Substitutions in a nanobody against a Rhizobium GrpB family protein

The target is a GrpB family protein from Rhizobium.

Target sequence: MRIEIEEPRQSWGEDFAALKRVIMRVAPAGAYLHHIGSTAIPGLPAKDIIDLQLTVNDLVDVDADALEQAGFERRPIVTDHCPPGFDLPEGDLRKAFYRSKGRPANLHVRERGRFNQRYSLFCRDFLRAHPTRQAPMR

Starting nanobody, numbered sequentially along the chain: QLQLVESGGGLVQAGGSLRLSCTASGSTFMMGWFRQGPGKEREFVAVIIVSDGSTYYVDSVKGRFTISRDNAKNTLYLQMNSLKSEDTAVYYCAAQGGGDDWRSYWGKGTRVTVSS

The two are predicted to dock like this:
Amino acid sequence: MRIEIEEPRQSWGEDFAALKRVIMRVAPAGAYLHHIGSTAIPGLPAKDIIDLQLTVNDLVDVDADALEQAGFERRPIVTDHCPPGFDLPEGDLRKAFYRSKGRPANLHVRERGRFNQRYSLFCRDFLRAHPTRQAPMR
Amino acid sequence: QLQLVESGGGLVQAGGSLRLSCTASGSTFMMGWFRQGPGKEREFVAVIIVSDGSTYYVDSVKGRFTISRDNAKNTLYLQMNSLKSEDTAVYYCAAQGGGDDWRSYWGKGTRVTVSS
């Protein structure tokens, strides 16, 4: 099924909050969850898919079976694409990736302090400050 | 909160050099420069990772621009050499907070104009 770019929905923040409650019950100690991607940017048209980042100390700390029981299917994606203009070692791009079986959502699991973990938040905050000037996904 | 103060912008002839500075008021994980030219989208220029000094540049400035940091002064620099008219832009210092402060911070920008 094809998901089109939509005008911003007020409900995206509430959708993130609901997903956070579910995910954080099974997340490792010390983990953080952030709303990232286009639906985290007020006023930005986006596909109706919530992107989440779970920051963990080590990917092996994640209980994949618990996430599965909570409605998140593990996908075989284990590496982010390198952002344009960067030349990064694979270790800075490693991740785990889950897709929600219910409300469309992507769960990106990244290690604390790795480039990909920090960069996703940097990009979100950049777009939050200048949403009409930075619509790189369209 | 973390504050970033830029300086060093100005008018310079093509082929010339300019050095931008940016002082951060607290600890940072990474610092970098973005720029926005007239009628253009804001674009990445360069970033430095504070912990290990690793640097990354957009291809259009490689070999001409050097990003560096003085850890004692908590100050970021961008040395811009062999300037071209397409480098004309407002240059923004950017930083991500250190430790568990994962928010990003931006300066007000400093204008660089390269005359031909």

All structures and binding effects described here are computed predictions, not measurements.

Step 1. Changing binder Trp102 to Leu reduces predicted binding. In the starting design, our first baseline, the indole lies against target Tyr32, His34, Thr55, Arg112 and Leu121. With leucine, the nanobody cannot be placed reliably, presumably because the smaller side chain cannot span so broad a patch. Trp102 stays.

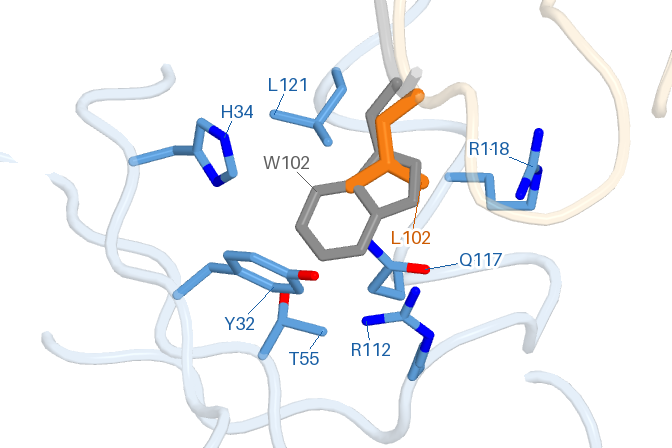
Binder Trp102 to Leu near target Tyr32, His34, Thr55, Arg112 and Leu121, with the old side chain gray, the new one orange and target residues blue. Here and below, any dashes link polar atoms that lie close in one sampled model; the discussion ignores those that don't recur across predictions.

Step 2. Binder Ile49 to Leu is predicted to be advantageous. Isoleucine touches target Phe115, while leucine reaches both Phe115 and Phe86. Moving the branch one carbon outward may fit the same hydrophobic bulk more comfortably against these rings. Leu49 enters the baseline.

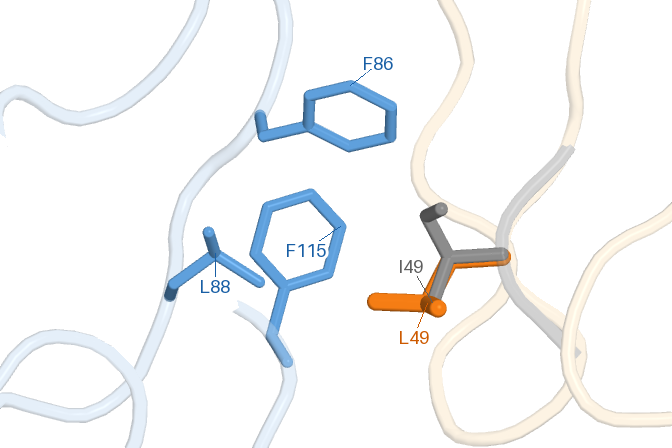
Binder Ile49 to Leu with target Phe86, Leu88 and Phe115, the old binder superimposed on the new pose.

Step 3. With binder Gln96 changed to Glu, the design ranks far worse. Glutamine rests against target Arg118 and Phe122 and hydrogen bonds to the Arg118 backbone, whereas the variant has no dependable binding geometry. A carboxylate near arginine might look attractive, but it cannot donate a hydrogen bond as the amide does, and its charge is probably costly to bury. The baseline keeps Gln96.

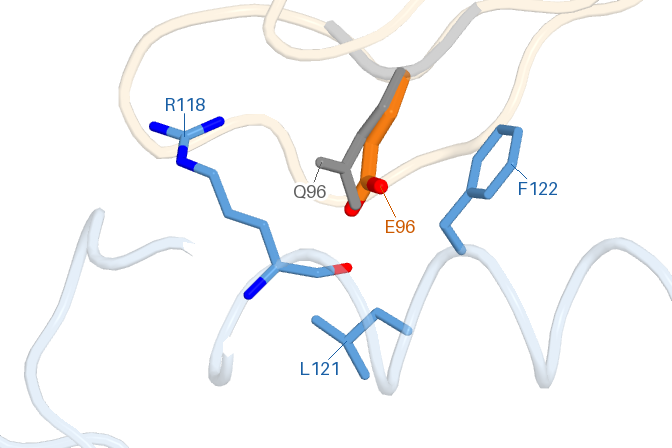
Binder Gln96 to Glu, overlaid on the baseline pose, with target Arg118, Leu121 and Phe122.

Step 4. Binder Tyr56 to Met greatly improves predicted binding. Tyrosine contacts Pro84 and Phe86 in a target loop; methionine keeps both and adds Pro83. A flexible, nonpolar chain plausibly follows this proline-rich surface better than a rigid phenol does. Met56 is carried forward.

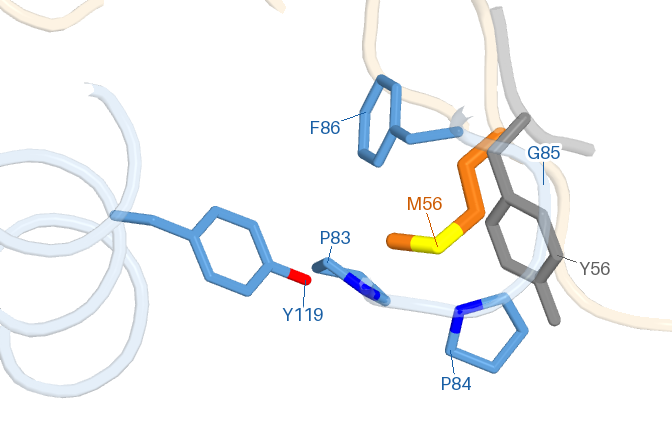
Binder Tyr56 to Met beside target Pro83, Pro84, Gly85 and Phe86.

Step 5. Binder Leu49 to Val, together with Met56 to Tyr, is far inferior by the score. Valine loses the contact with target Phe115, and tyrosine meets target Phe86 but neither proline. The nanobody also shifts: its Phe29 leaves target Phe115, its Ser54 leaves target Phe86, and its Ser104 gains a backbone hydrogen bond to target Asp125. Reversing step 4 probably accounts for much of the loss, so the cost of valine itself is uncertain. Neither substitution is kept.

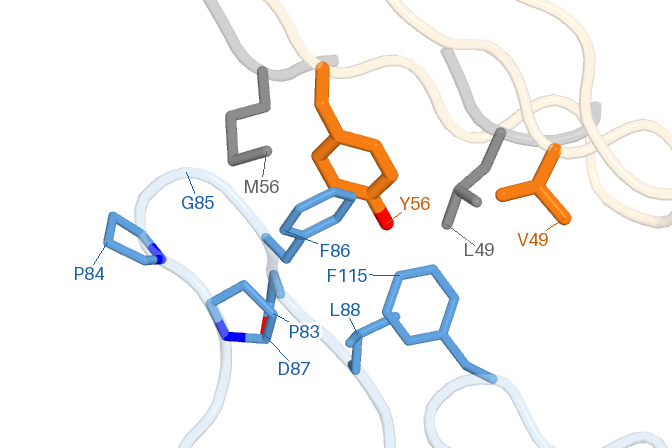
Binder Leu49 to Val and Met56 to Tyr, with target Pro83 through Leu88 and Phe115.

Step 6. Combining binder Phe29 to Leu with Ser104 to Arg is expected to give a much weaker binder. In the baseline, Phe29 leans on target Phe115 and Arg118, while Ser104 touches target Phe122 and hydrogen bonds to Asp125. The variant yields no trustworthy complex. Arginine may be too large for the serine's place despite the nearby acid, or leucine may cover too little surface, but the effects cannot be separated. Both are discarded.

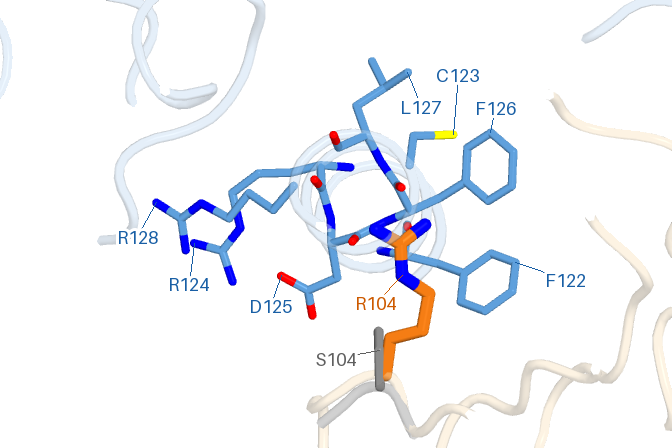
Binder Ser104 to Arg, overlaid on the baseline pose, with target Phe122 through Arg128.

Step 7. Binder Met56 to Tyr with Trp102 to Phe ranks far worse than the baseline. Tyr56 again lacks the contact with target Pro83. Phe102 holds target Tyr32, Arg112 and Leu121 and picks up Gln117 and Arg118, but no longer reaches His34 or Thr55 on the target's strands. Since Tyr56 alone could explain a large loss, this says little about phenylalanine by itself. Met56 and Trp102 remain.

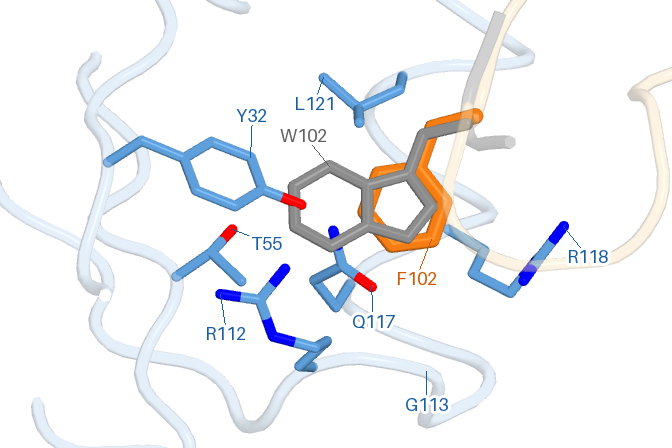
Binder Trp102 to Phe among target Tyr32, Thr55, Arg112, Gln117, Arg118 and Leu121.

Step 8. Binder Asp101 to Glu is predicted to be damaging. Asp101 hydrogen bonds through its backbone to target Arg118, while Glu101 makes no lasting contact. The salt bridge from binder Asp100 to target Arg112 also disappears, although binder Trp102 gains contacts with target Gln117 and Arg118. As the charge is the same, the extra methylene seems to unsettle the binder's loop. Asp101 is retained.

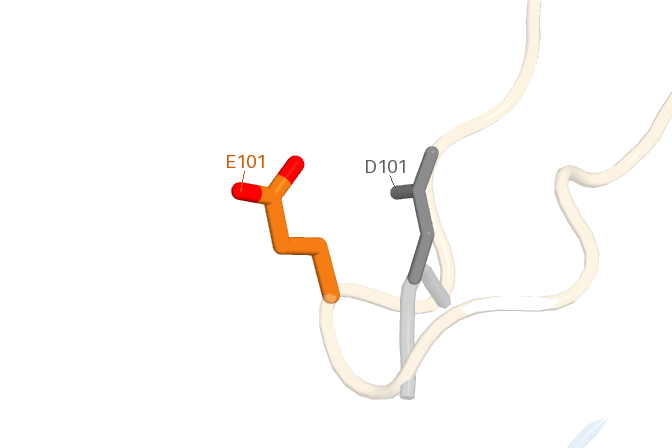
Binder Asp101 to Glu, with no target residue near enough to be drawn.

Step 9. When binder Gln96 to Leu accompanies Ser104 to Arg, predicted binding is sharply reduced. The original side chains hydrogen bond to target Arg118 and Asp125, respectively, and both touch Phe122; the variant has no reliable placement. Leucine cannot make the amide's bonds, and arginine may crowd the target helix. Arg104 also appears in step 6, but never alone, so its share is unresolved. The baseline stands.

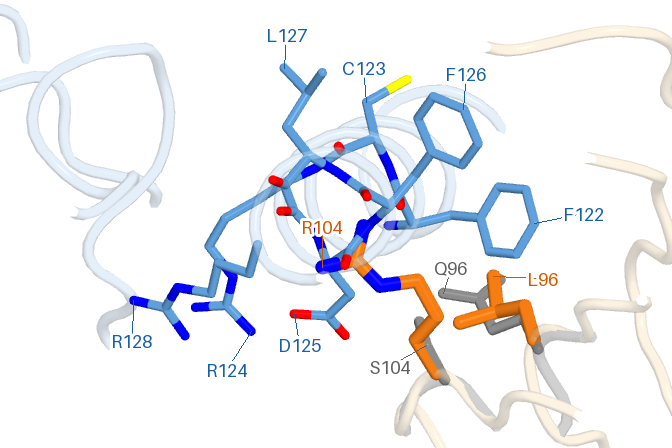
Binder Gln96 to Leu and Ser104 to Arg, overlaid on the baseline pose, with target Phe122 through Arg128.

Step 10. The design carrying binder Gly97 to Ala and Asp100 to Tyr is markedly inferior by the score. Ala97 preserves the backbone hydrogen bond to target Arg118, but Tyr100 merely lies against target Arg112, where aspartate forms a salt bridge. Added contacts from binder Met30 and Trp102 to target Arg118 do not compensate. The lost charge pair is the likelier cause, though alanine could also strain the loop. Neither is adopted.

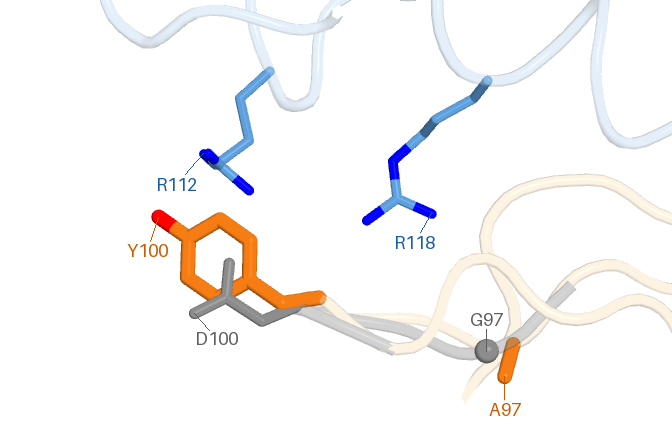
Binder Gly97 to Ala and Asp100 to Tyr, with target Arg112 and Arg118.

Step 11. Binder Phe29 to Glu is expected to make a weaker binder. The ring contacts target Phe115 and Arg118, while glutamate keeps only Arg118 and forms no salt bridge with it. Binder Met30 now touches both target residues, but this apparently does not replace the aromatic packing. Phe29 stays.

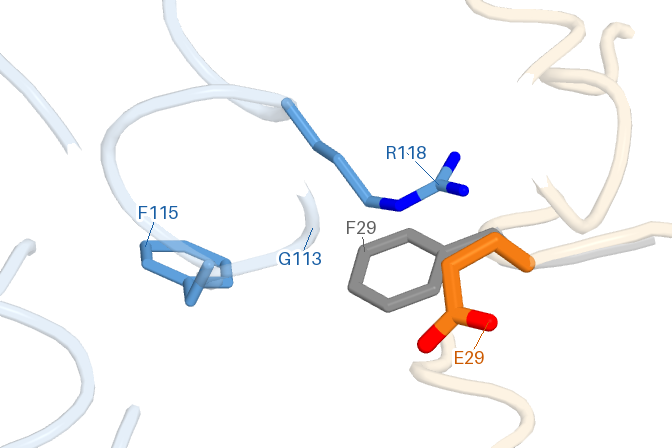
Binder Phe29 to Glu near target Gly113, Phe115 and Arg118.

Step 12. Changing binder Trp102 to Asn is predicted to be severely damaging. As with leucine in step 1, no convincing complex emerges. A small polar amide is probably an even poorer cover for the target surface running from Tyr32 and His34 to Leu121. The baseline keeps its tryptophan.

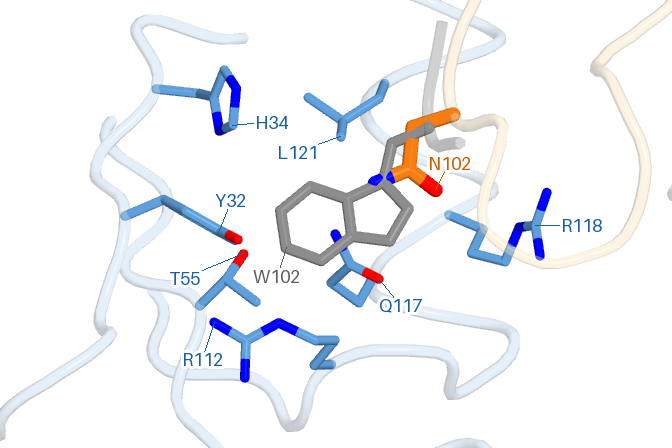
Binder Trp102 to Asn with target Tyr32, His34, Thr55, Arg112 and Leu121.

Step 13. Binder Met30 to Leu is superior by the score. Both side chains sit against target Tyr119 and Phe122, and binder Val47 loses its contact with target Phe86, so the contacts do not explain the gain. Leucine may simply have less flexibility to give up on binding. Leu30 joins the baseline.

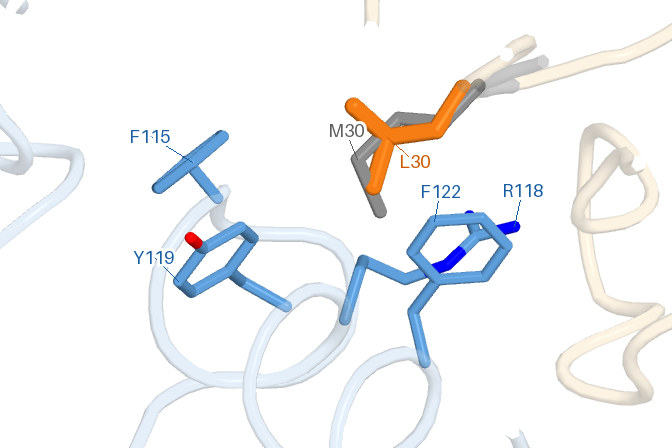
Binder Met30 to Leu beside target Phe115, Arg118, Tyr119 and Phe122.

Step 14. With binder Asp52 to Ser and Ala94 to Met, predicted binding is improved. Asp52 only grazes target Asp87, and serine makes no persistent contact. Ala94 touches target Phe122 alone, whereas methionine extends along the helix to Asp125 and Phe126. Binder Val47 also gains target Phe86 and Phe122, while binder Met56 loses target Pro84. Fuller packing on the helix is a reasonable explanation, but removing an acid near target Asp87 may help too. Both substitutions are carried forward.

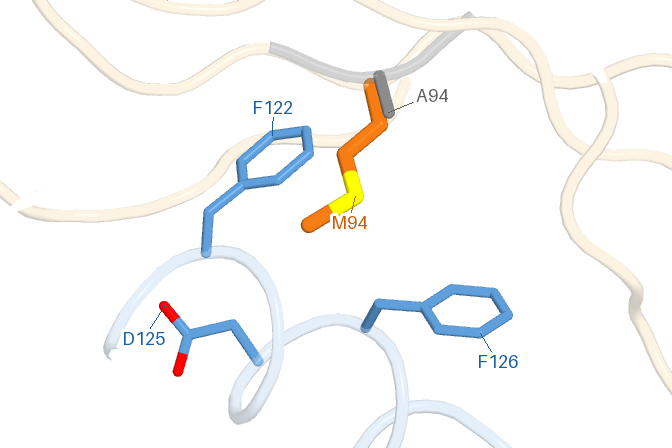
Binder Ala94 to Met with target Phe122, Asp125 and Phe126.

Step 15. Binder Asp100 to Asn plus Asp101 to Phe ranks much worse. The salt bridge to target Arg112 and the backbone hydrogen bond to target Arg118 both vanish, and neither new residue engages the target consistently. With steps 8 and 10, this suggests that short acidic side chains suit the loop facing these arginines, although no step changes Asp100 alone. Both aspartates are kept.

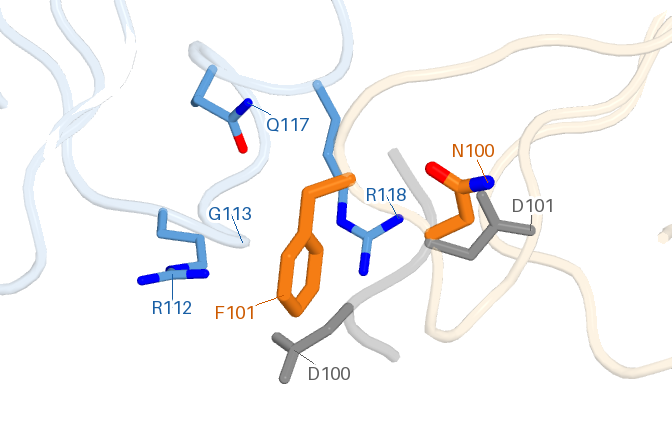
Binder Asp100 to Asn and Asp101 to Phe with target Arg112, Gln117 and Arg118, the old binder superimposed on the new pose.

The best design of the series is the baseline from step 14, which differs from the start by Leu30, Leu49, Ser52, Met56 and Met94. It ranks far better than the starting nanobody, and its interface is predicted with confidence.

Final sequence: QLQLVESGGGLVQAGGSLRLSCTASGSTFLMGWFRQGPGKEREFVAVILVSSGSTMYVDSVKGRFTISRDNAKNTLYLQMNSLKSEDTAVYYCMAQGGGDDWRSYWGKGTRVTVSS

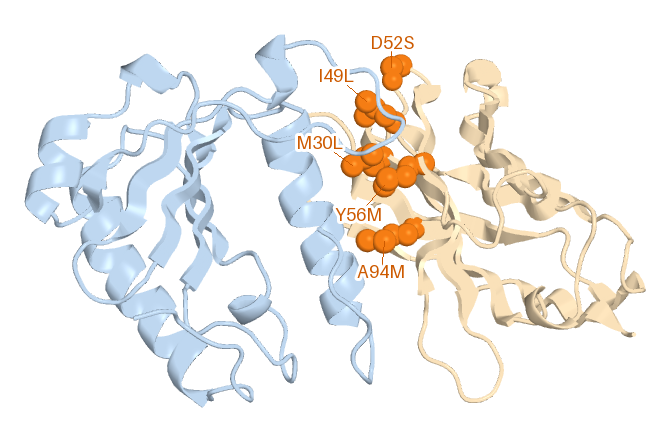
The final complex, with the target pale blue, the binder pale orange and side chains that differ from the start as orange spheres.

The predictions favor a binder that covers the target's exposed aromatic residues with well-fitted hydrophobic side chains. On the helical surface, binder Phe29 and Leu49 meet target Phe115, binder Leu30 meets target Tyr119 and Phe122, and binder Phe34, Met94 and Trp106 gather around target Phe126. Against the target loop containing Phe86, methionine is strongly preferred to tyrosine at binder position 56. Binder position 102 favors tryptophan, whose large ring reaches from the target's strands to Leu121.

Among polar groups, the predictions favor an amide at binder position 96 and the backbone of binder Gly97, Gly99 and Asp101 around target Arg118. They also appear to favor binder Asp100 opposite target Arg112 and the small hydroxyl of binder Ser104 beside target Asp125. The binder changes to avoid are a small side chain at 102, an acid at 29 or 96, and a longer acid at 101. On the less direct evidence of paired substitutions, arginine at 104 and loss of the charge at 100 are also best avoided.